# Nanobody substitutions against an actinomycete protein

The target is a pyrroline-5-carboxylate reductase catalytic N-terminal domain-containing protein from Actinomycetes.

Target sequence: MTTISIIGSGKMGAAIAEVAVRAGAEVQIVKRSAASASAARPGFTYGALGDRLTGDLVVLAVPYSAYPGILERYRDQLGEKVVIDISNPIDFSTYDELLSPADSSTAAELAQQLPEGAAVVKAFNVNLGDTLVSGTNGTTPTTVLVAGDYADAKQQVAALVEAAGMRAIDVGPLTRARELEAMGFLQIIMAALGKTRYETGFALLP

Starting nanobody, numbered sequentially along the chain: EVQLVESGGGVVQPGGSLRLSCVASRITFKLYLVAWYRQTPGNQRDWLATILHDGETEYADSVKGRFTVSRDNAKNTVYLQMNSLRPEDTALYYCRDLANGYWGQGTLVTVSS

Modelled complex:
């Protein structure tokens, strides 16, 4: 039984929650404020920031700028978890730069701040939320690219993705997160500038 | 050459509201990715909010909850609704087309009793 905690409930957090339910996982949603019972969905457990993380997989579905506060709260719980970084560290004031240094990545910086035993996986950052919810990108299955330094951790994420009816590709060590963040950035700015539609994005074709 | 044109600035008392508008100088120029900034004398322009062509928004912490950016794509217009204004919101307000880097000339907002 796969268990997953999703910190944050924005558009991408909701999309990944749908992926996880589709995969048959037990899902904990952790919101900044107490969850409304009227907004509860079957298959989800809701909590507030500060509650114990129940998932073996932990998704950071918050803006990159929120990572320090999340780590201050949760670092001590993450030591045996697979921590999934979905961020694209975009400068929202310009939409012309990434905030992370060109020779690093959000995922690499996160890995340096976590306790020994935590396994960071970069995933989902190049996927549009609508293609995660539908499971298709155009006429092909949605592909989730997965990077990280620990084979077991990547395999757990890939298994979740495949159980949800999508394709996962292990693209190598965590240093590949730099390329994934650049790819995610390019895709996002094309959509933001109206160059692409909601149903289009990068697809890996046979 | 395209310029952006802001309007709606003026004098308002603390606690008051104003709505700023941003349009392009040429009717054929489509606004896609627009951000609002403000500037006080002697300081750099501060980013306030960005709105995407599909209506998604991001805000600086300093204005979140008080300012709302919106758009009417039929009118090719972007708005900044400013509520609960404070004296420190006094500034020259600019919109910017982030896709092409075009700026407006700014509209002055003064918040004073």
């Amino acid at each position: 039984m796969t268990t997953i905690s999703i910190i944050g409930s924005g558009k991408m957090g909701a999309a990944i929650a749908e992926v996880a339910v589709r995969a048959g996982a037990e899902v904990q949603i952790v919101k900044r404020s107490a969850a409304s019972a009227s907004a509860a969905r079957p298959g989800f457990t809701y909590g507030a920031l500060g509650d114990r993380l129940t998932g073996d997989l932990v998704v950071l579905a918050v803006p990159y700028s929120a990572y320090p506060g999340i780590l201050e709260r949760y670092r001590d719980q993450l030591g045996e978890k697979v921590v999934i970084d979905i961020s694209n560290p975009i400068d929202f004031s310009t939409y012309d730069e990434l905030l992370s240094p060109a020779d690093s990545s959000t995922a690499a910086e996160l890995a340096q701040q976590l306790p020994e035993g935590a396994a960071v996986v970069k995933a989902f950052n190049v996927n549009l939320g609508d293609t995660l919810v539908s499971g298709t990108n155009g006429t092909t299955p949605t592909t989730v690219l997965v990077a990280g330094d620990y084979a077991d951790a990547k395999q757990q994420v890939a298994a979740l993705v495949e159980a949800a009816g999508m394709r996962a590709i292990d693209v190598g060590p965590l240093t590949r997160a730099r390329e994934l963040e650049a790819m995610g950035f390019l895709q996002i700015i094309m959509a933001a500038l109206g160059k692409t539609r909601y149903e289009t994005g990068f697809a890996l074709l046979p | 050459e395209v310029q952006l044109v802001e309007s709606g600035g003026g004098v308002v008392q603390p606690g008051g509201s104003l709505r700023l508008s941003c349009v392009a100088s040429r009717i054929t120029f489509k606004l896609y990715l627009v951000a609002w900034y403000r500037q006080t004398p002697g300081n750099q322009r501060d980013w306030l909010a960005t709105i995407l062509h599909d209506g998604e928004t991001e805000y600086a912490d300093s204005v979140k909850g008080r300012f709302t950016v919106s758009r009417d794509n039929a009118k090719n217009t972007v708005y900044l609704q400013m509520n609960s204004l404070r004296p420190e919101d006094t500034a020259l307000y600019y919109c910017r087309d982030l896709a092409n880097g075009y700026w407006g000339q700014g509209t002055l907002v003064t918040v004073s009793s």

Every structure and binding outcome here is computed, and none comes from a measurement.

## 1. H53N/E56D/E58H

How does the starting nanobody fare with H53N/E56D/E58H, all in CDR2?

Prediction: The mutant outperforms it in silico and becomes the best design so far. Glu58 packed against target Phe92; His58 does too, and adds packing and a hydrogen bond with target Tyr95. Asn53 grazes target Ala192 and Tyr198, where histidine had no stable contact. The shorter Asp56 loses Glu56's salt bridge to target Lys11. His58 may outweigh that loss, but its effect is not isolated.

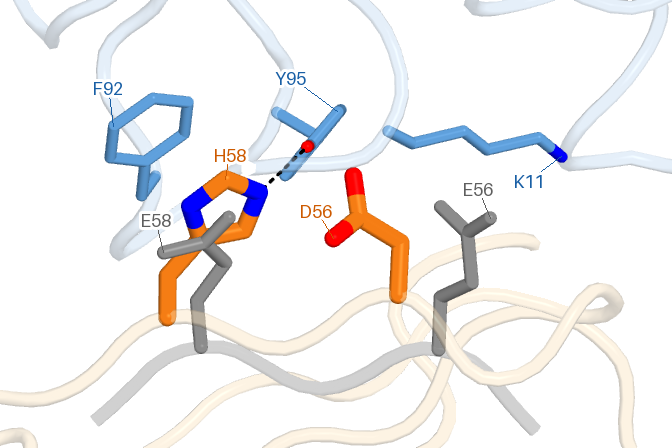
E58H and E56D with target Lys11, Phe92 and Tyr95, showing old side chains in gray, new ones in orange and target residues in blue. Only one of the repeated predictions is pictured each time, with dashes for its possible hydrogen bonds; only those that persist from model to model count as bonds in the text.

## 2. D54Y/L98P

What happens with D54Y in CDR2 and L98P in CDR3?

Prediction: This mutant is predicted to bind far worse than the best design so far, and cannot be placed reliably on the target. Asp54 paired with target Lys11 and rested against target Tyr198, while Leu98 lay against target Thr94. Tyrosine removes the charge and proline constrains the backbone, so either could be responsible.

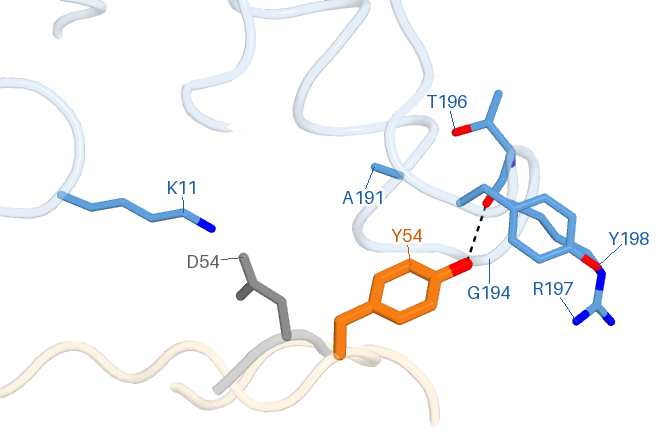
D54Y with target Lys11, Ala191, Gly194, Thr196, Arg197 and Tyr198.

## 3. Y32F/L33R/H58Y

What do Y32F/L33R in CDR1 and H58Y in CDR2 do together?

Prediction: They underperform the best design so far by a wide margin in silico, leaving no dependable model of the complex. Tyr32 covered target Leu193 and Gly194, Leu33 met target Tyr95 and Ala192, and His58 hydrogen-bonded to that same tyrosine. Arginine's charge may suit this largely nonpolar patch poorly, though both ring changes could also contribute.

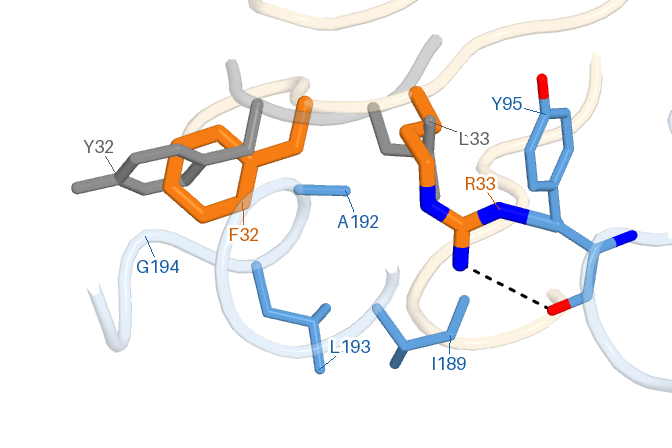
L33R and Y32F with target Tyr95, Ile189, Ala192, Leu193 and Gly194.

## 4. L98N

How does L98N in CDR3 fare alone?

Prediction: It is expected to bind far worse than the best design so far, and its position on the target becomes uncertain. Asparagine is similar to leucine in size but polar, which suggests that Leu98's contact with target Thr94 depends on a hydrophobic side chain.

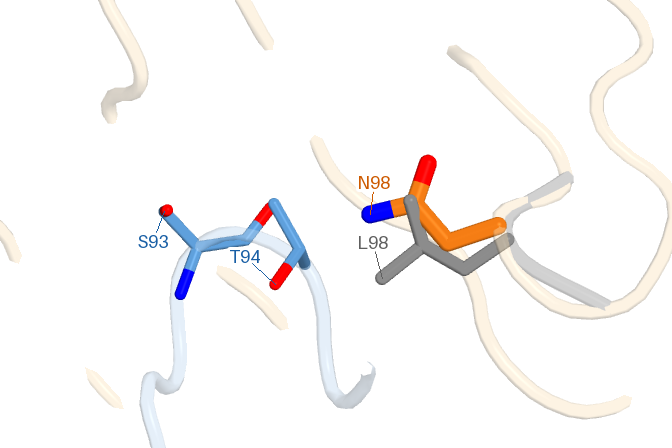
L98N, laid onto the earlier design's pose, with target Ser93 and Thr94.

## 5. G101K

What does G101K in CDR3 do?

Prediction: The mutant is predicted to bind better and becomes the best design so far. Gly101 had no lasting contact, whereas Lys101 forms a salt bridge with target Asp96. Over in CDR2, Asn53 now packs against target Ala192 and hydrogen-bonds to target Tyr198 and the backbone of target Ala191. The new charge pair may help settle the whole interface.

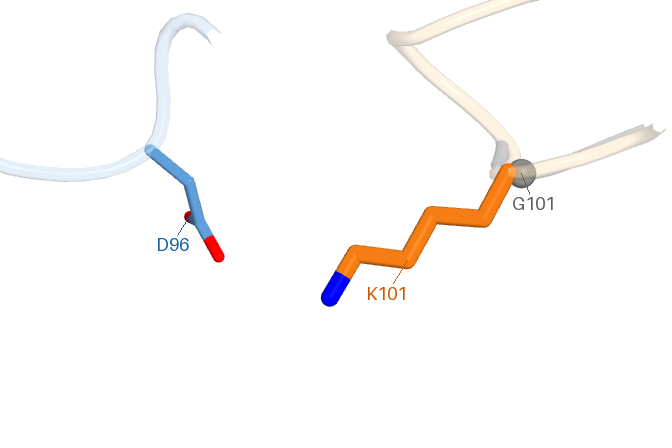
G101K with target Asp96.

## 6. L33V/H58W/L98S

What follows from L33V/H58W/L98S, one substitution in each CDR?

Prediction: In silico, the mutant falls far below the best design so far, and no trustworthy complex emerges. Valine shortens a side chain that touched target Tyr95 and Leu193, and tryptophan adds bulk beside target Phe92 and Tyr95. Serine removes the hydrophobic group that met target Thr94. That echoes L98N, although the other substitutions may share the blame.

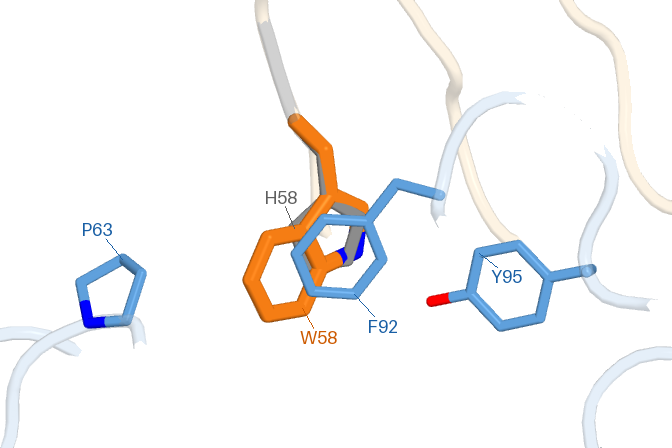
H58W, laid onto the earlier design's pose, with target Pro63, Phe92 and Tyr95.

## 7. T50R/H58F

How does CDR2 respond to T50R/H58F?

Prediction: Modelled binding is far worse than for the best design so far, with no convincing placement on the target. Thr50 hydrogen-bonded to the backbone of target Phe92 and packed against target Tyr95, a space that arginine may overfill. Phenylalanine's ring also cannot reproduce His58's hydrogen bond to that tyrosine. The effects cannot be separated.

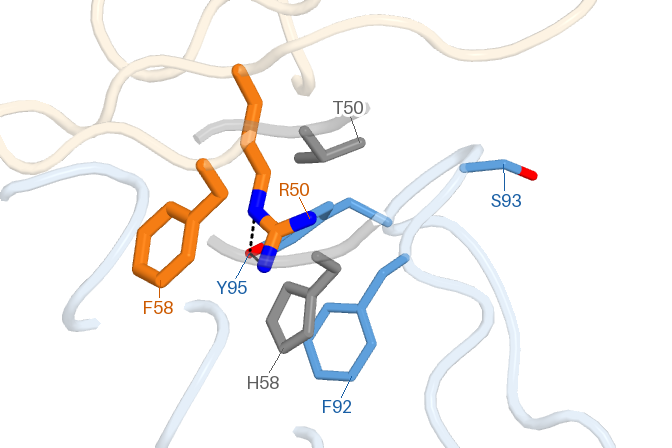
T50R and H58F with target Phe92, Ser93 and Tyr95.

## 8. T28D/F29Y/D54N

What comes of T28D/F29Y in CDR1 with D54N in CDR2?

Prediction: This combination outperforms the best design so far in silico and replaces it. Binder positions 28 and 29 make no stable target contact before or after. Asn54 stays against target Tyr198 but gives up Asp54's salt bridge to target Lys11, while Leu33 gains contact with target Ala192. These contacts do not clearly explain the improvement.

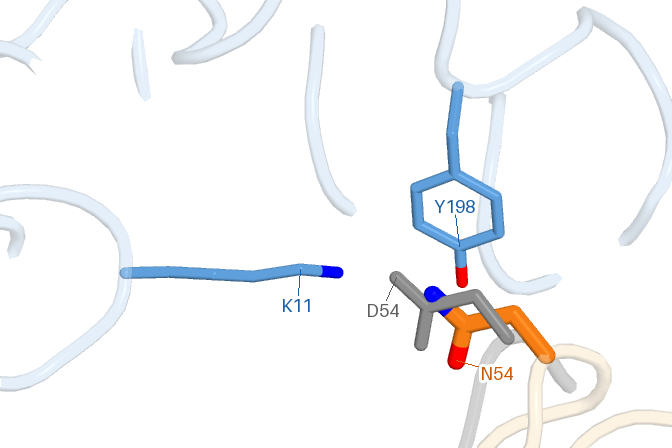
D54N with target Lys11 and Tyr198.

## 9. L33I/T57S

What is the effect of L33I in CDR1 and T57S in CDR2?

Prediction: The pair is predicted to bind better, making this mutant the best design so far. Like leucine, Ile33 packs against target Tyr95, Ala192 and Leu193. Neither Thr57 nor Ser57 engages the target steadily. Elsewhere, Asn53 gains a hydrogen bond to the backbone of target Ala192, and Leu98 loses a contact with target Tyr95. Isoleucine's branching may subtly reseat the loops, but neither substitution is tested alone.

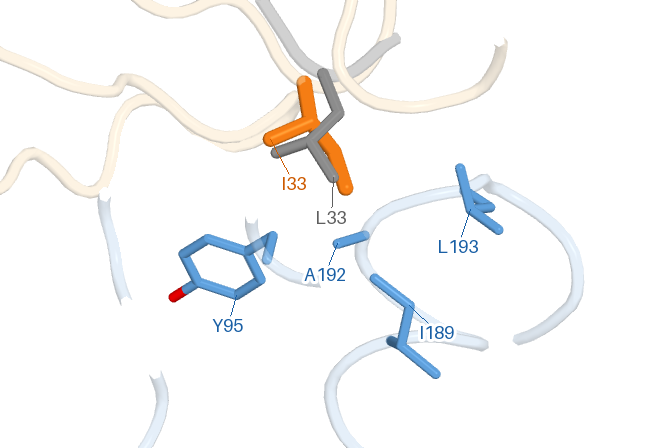
L33I with target Tyr95, Ile189, Ala192 and Leu193.

## 10. I33Y/A35G/D56Y

How do I33Y/A35G in CDR1 and D56Y in CDR2 fare?

Prediction: The mutant underperforms the best design so far in silico. Tyr33 keeps isoleucine's contacts and also reaches target Ile189, but Gly35 loses alanine's light touch on target Ser93. Asp56 has by now formed a salt bridge with target Lys11, and Tyr56 offers nothing steady in its place. Leu52 also shifts from target Ala192 to Tyr198. The added packing apparently fails to offset these changes.

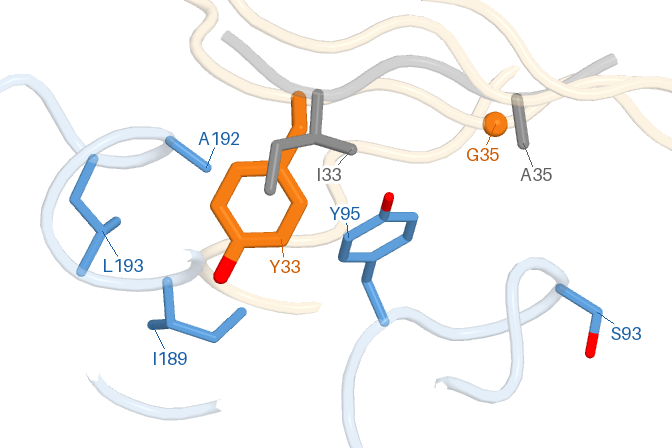
I33Y and A35G with target Ser93, Tyr95, Ile189, Ala192 and Leu193.

## 11. T50M

What does T50M in CDR2 do by itself?

Prediction: It is predicted to bind worse than the best design so far. Met50 packs against target Phe92 and Tyr95 but loses threonine's hydrogen bond to the Phe92 backbone. Leu52 leaves target Ala192, while Asn53 and His58 lose hydrogen bonds to the target's Ala191 backbone and Tyr95, respectively. A small hydroxyl-bearing residue here seems to keep CDR2 seated.

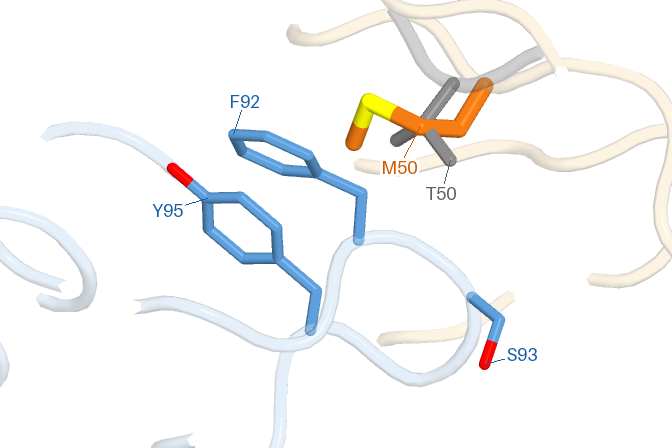
T50M with target Phe92, Ser93 and Tyr95.

## 12. I33M/T50I/L52V

What about I33M in CDR1 with T50I/L52V in CDR2?

Prediction: Computed binding is far worse than for the best design so far. Met33 extends isoleucine's contacts to target Ile189, and Val52 keeps leucine's with target Tyr95 and Ala192. Ile50 still touches that tyrosine but loses the hydrogen bond to the target's Phe92 backbone. Framework Tyr37 also loses its bond to the backbone of target Ser93, as does Asn53 with those of target Ala191 and Ala192. As with T50M, nonpolar packing seems a poor substitute for hydrogen bonds, though no single cause is established.

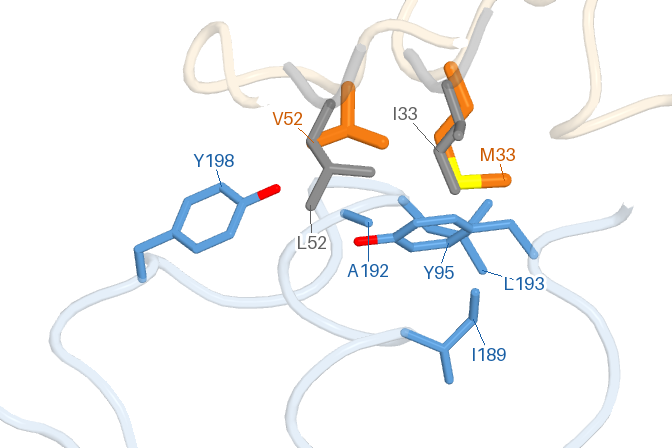
I33M and L52V with target Tyr95, Ile189, Ala192, Leu193 and Tyr198.

## 13. I33K/L52I/N54M

What results from I33K in CDR1 and L52I/N54M in CDR2?

Prediction: The mutant heavily underperforms the best design so far in silico. All three positions keep their packing partners, and Lys33 even hydrogen-bonds to the backbone of target Tyr95. However, Asn53 loses its hold on target Tyr198 and its bond to the backbone of target Ala192. Changing both its neighbors may displace it, and lysine's charge may be costly in a nonpolar patch.

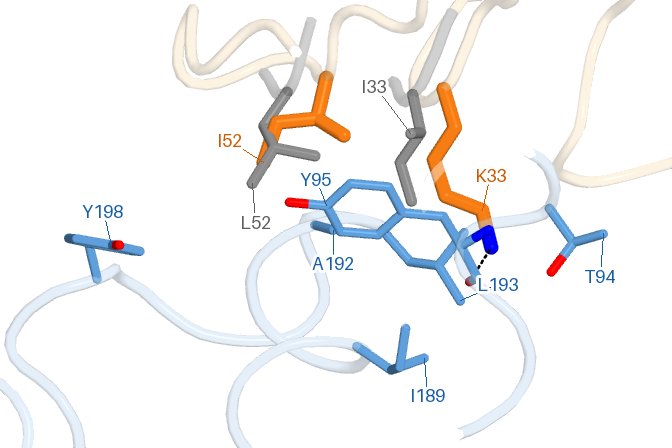
I33K and L52I with target Thr94, Tyr95, Ile189, Ala192, Leu193 and Tyr198.

## 14. N53R

How does N53R in CDR2 compare with the best design so far?

Prediction: It is predicted to bind far worse. Asn53 hydrogen-bonded to target Tyr198 and the backbones of target Ala191 and Ala192, whereas Arg53 only brushes the tyrosine. Asp56 also loses its salt bridge to target Lys11, and His58 its packing against target Tyr95. A short amide appears to fit where a long, charged side chain cannot.

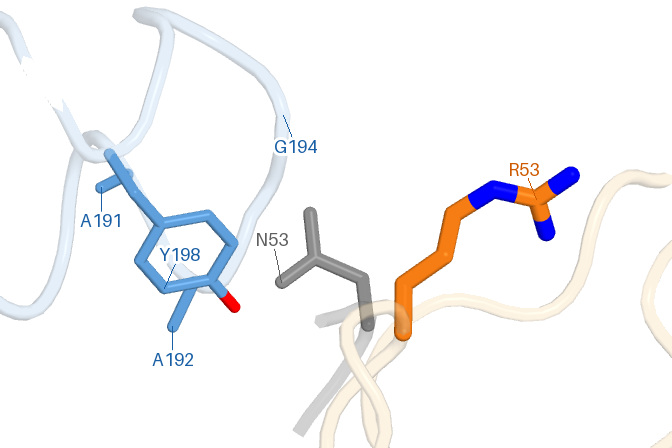
N53R with target Ala191, Ala192, Gly194 and Tyr198.

## 15. L98V

What happens with L98V in CDR3?

Prediction: The mutant underperforms the best design so far in silico. Val98 packs against target Tyr95 in place of Thr94. Valine preserves a modelled complex where asparagine did not, suggesting that hydrophobicity matters here and that leucine's reach adds to it.

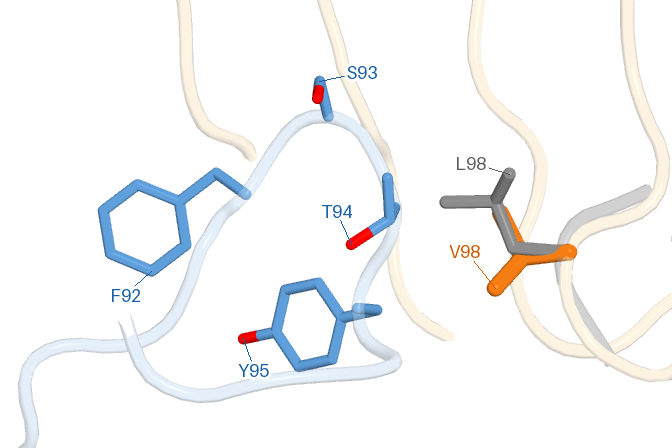
L98V with target Phe92, Ser93, Thr94 and Tyr95.

## What the predictions favor

The best design overall is mutant 9, carrying T28D/F29Y/L33I/H53N/D54N/E56D/T57S/E58H/G101K. It is predicted to bind far better than the starting nanobody, with a confidently modelled interface.

Final sequence: EVQLVESGGGVVQPGGSLRLSCVASRIDYKLYIVAWYRQTPGNQRDWLATILNNGDSHYADSVKGRFTVSRDNAKNTVYLQMNSLRPEDTALYYCRDLANKYWGQGTLVTVSS

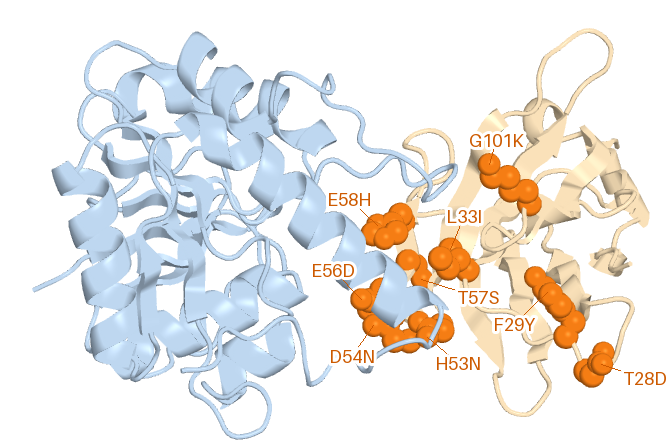
The final complex, with the target in pale blue, the binder in pale orange and side chains that differ from the start as orange spheres.

Along the target's Phe92–Tyr95 loop, the predictions favor a small hydrogen-bonding residue at binder position 50 and a hydrophobic one with leucine's reach at 98. His58 supplies both a ring and a hydrogen bond, while framework Tyr37 and Trp47, never varied, meet the same loop.

Around target Ala191–Gly194, they favor the binder's Tyr32, aliphatic Ile33 and Leu52, and a short amide at 53 to bond with the target backbone. Binder Asn53 and Asn54 both meet target Tyr198. Complementary charges complete the interface: binder Lys101 with target Asp96, and binder Asp56 with target Lys11.

Single substitutions argue against methionine at binder position 50, arginine at 53, and asparagine or valine at 98. Positive charges at 33 and other aromatic rings at 58 are also suspect, though tested only in combination. Above all, the predictions disfavor gaining packing at the expense of hydrogen bonds to the target backbone.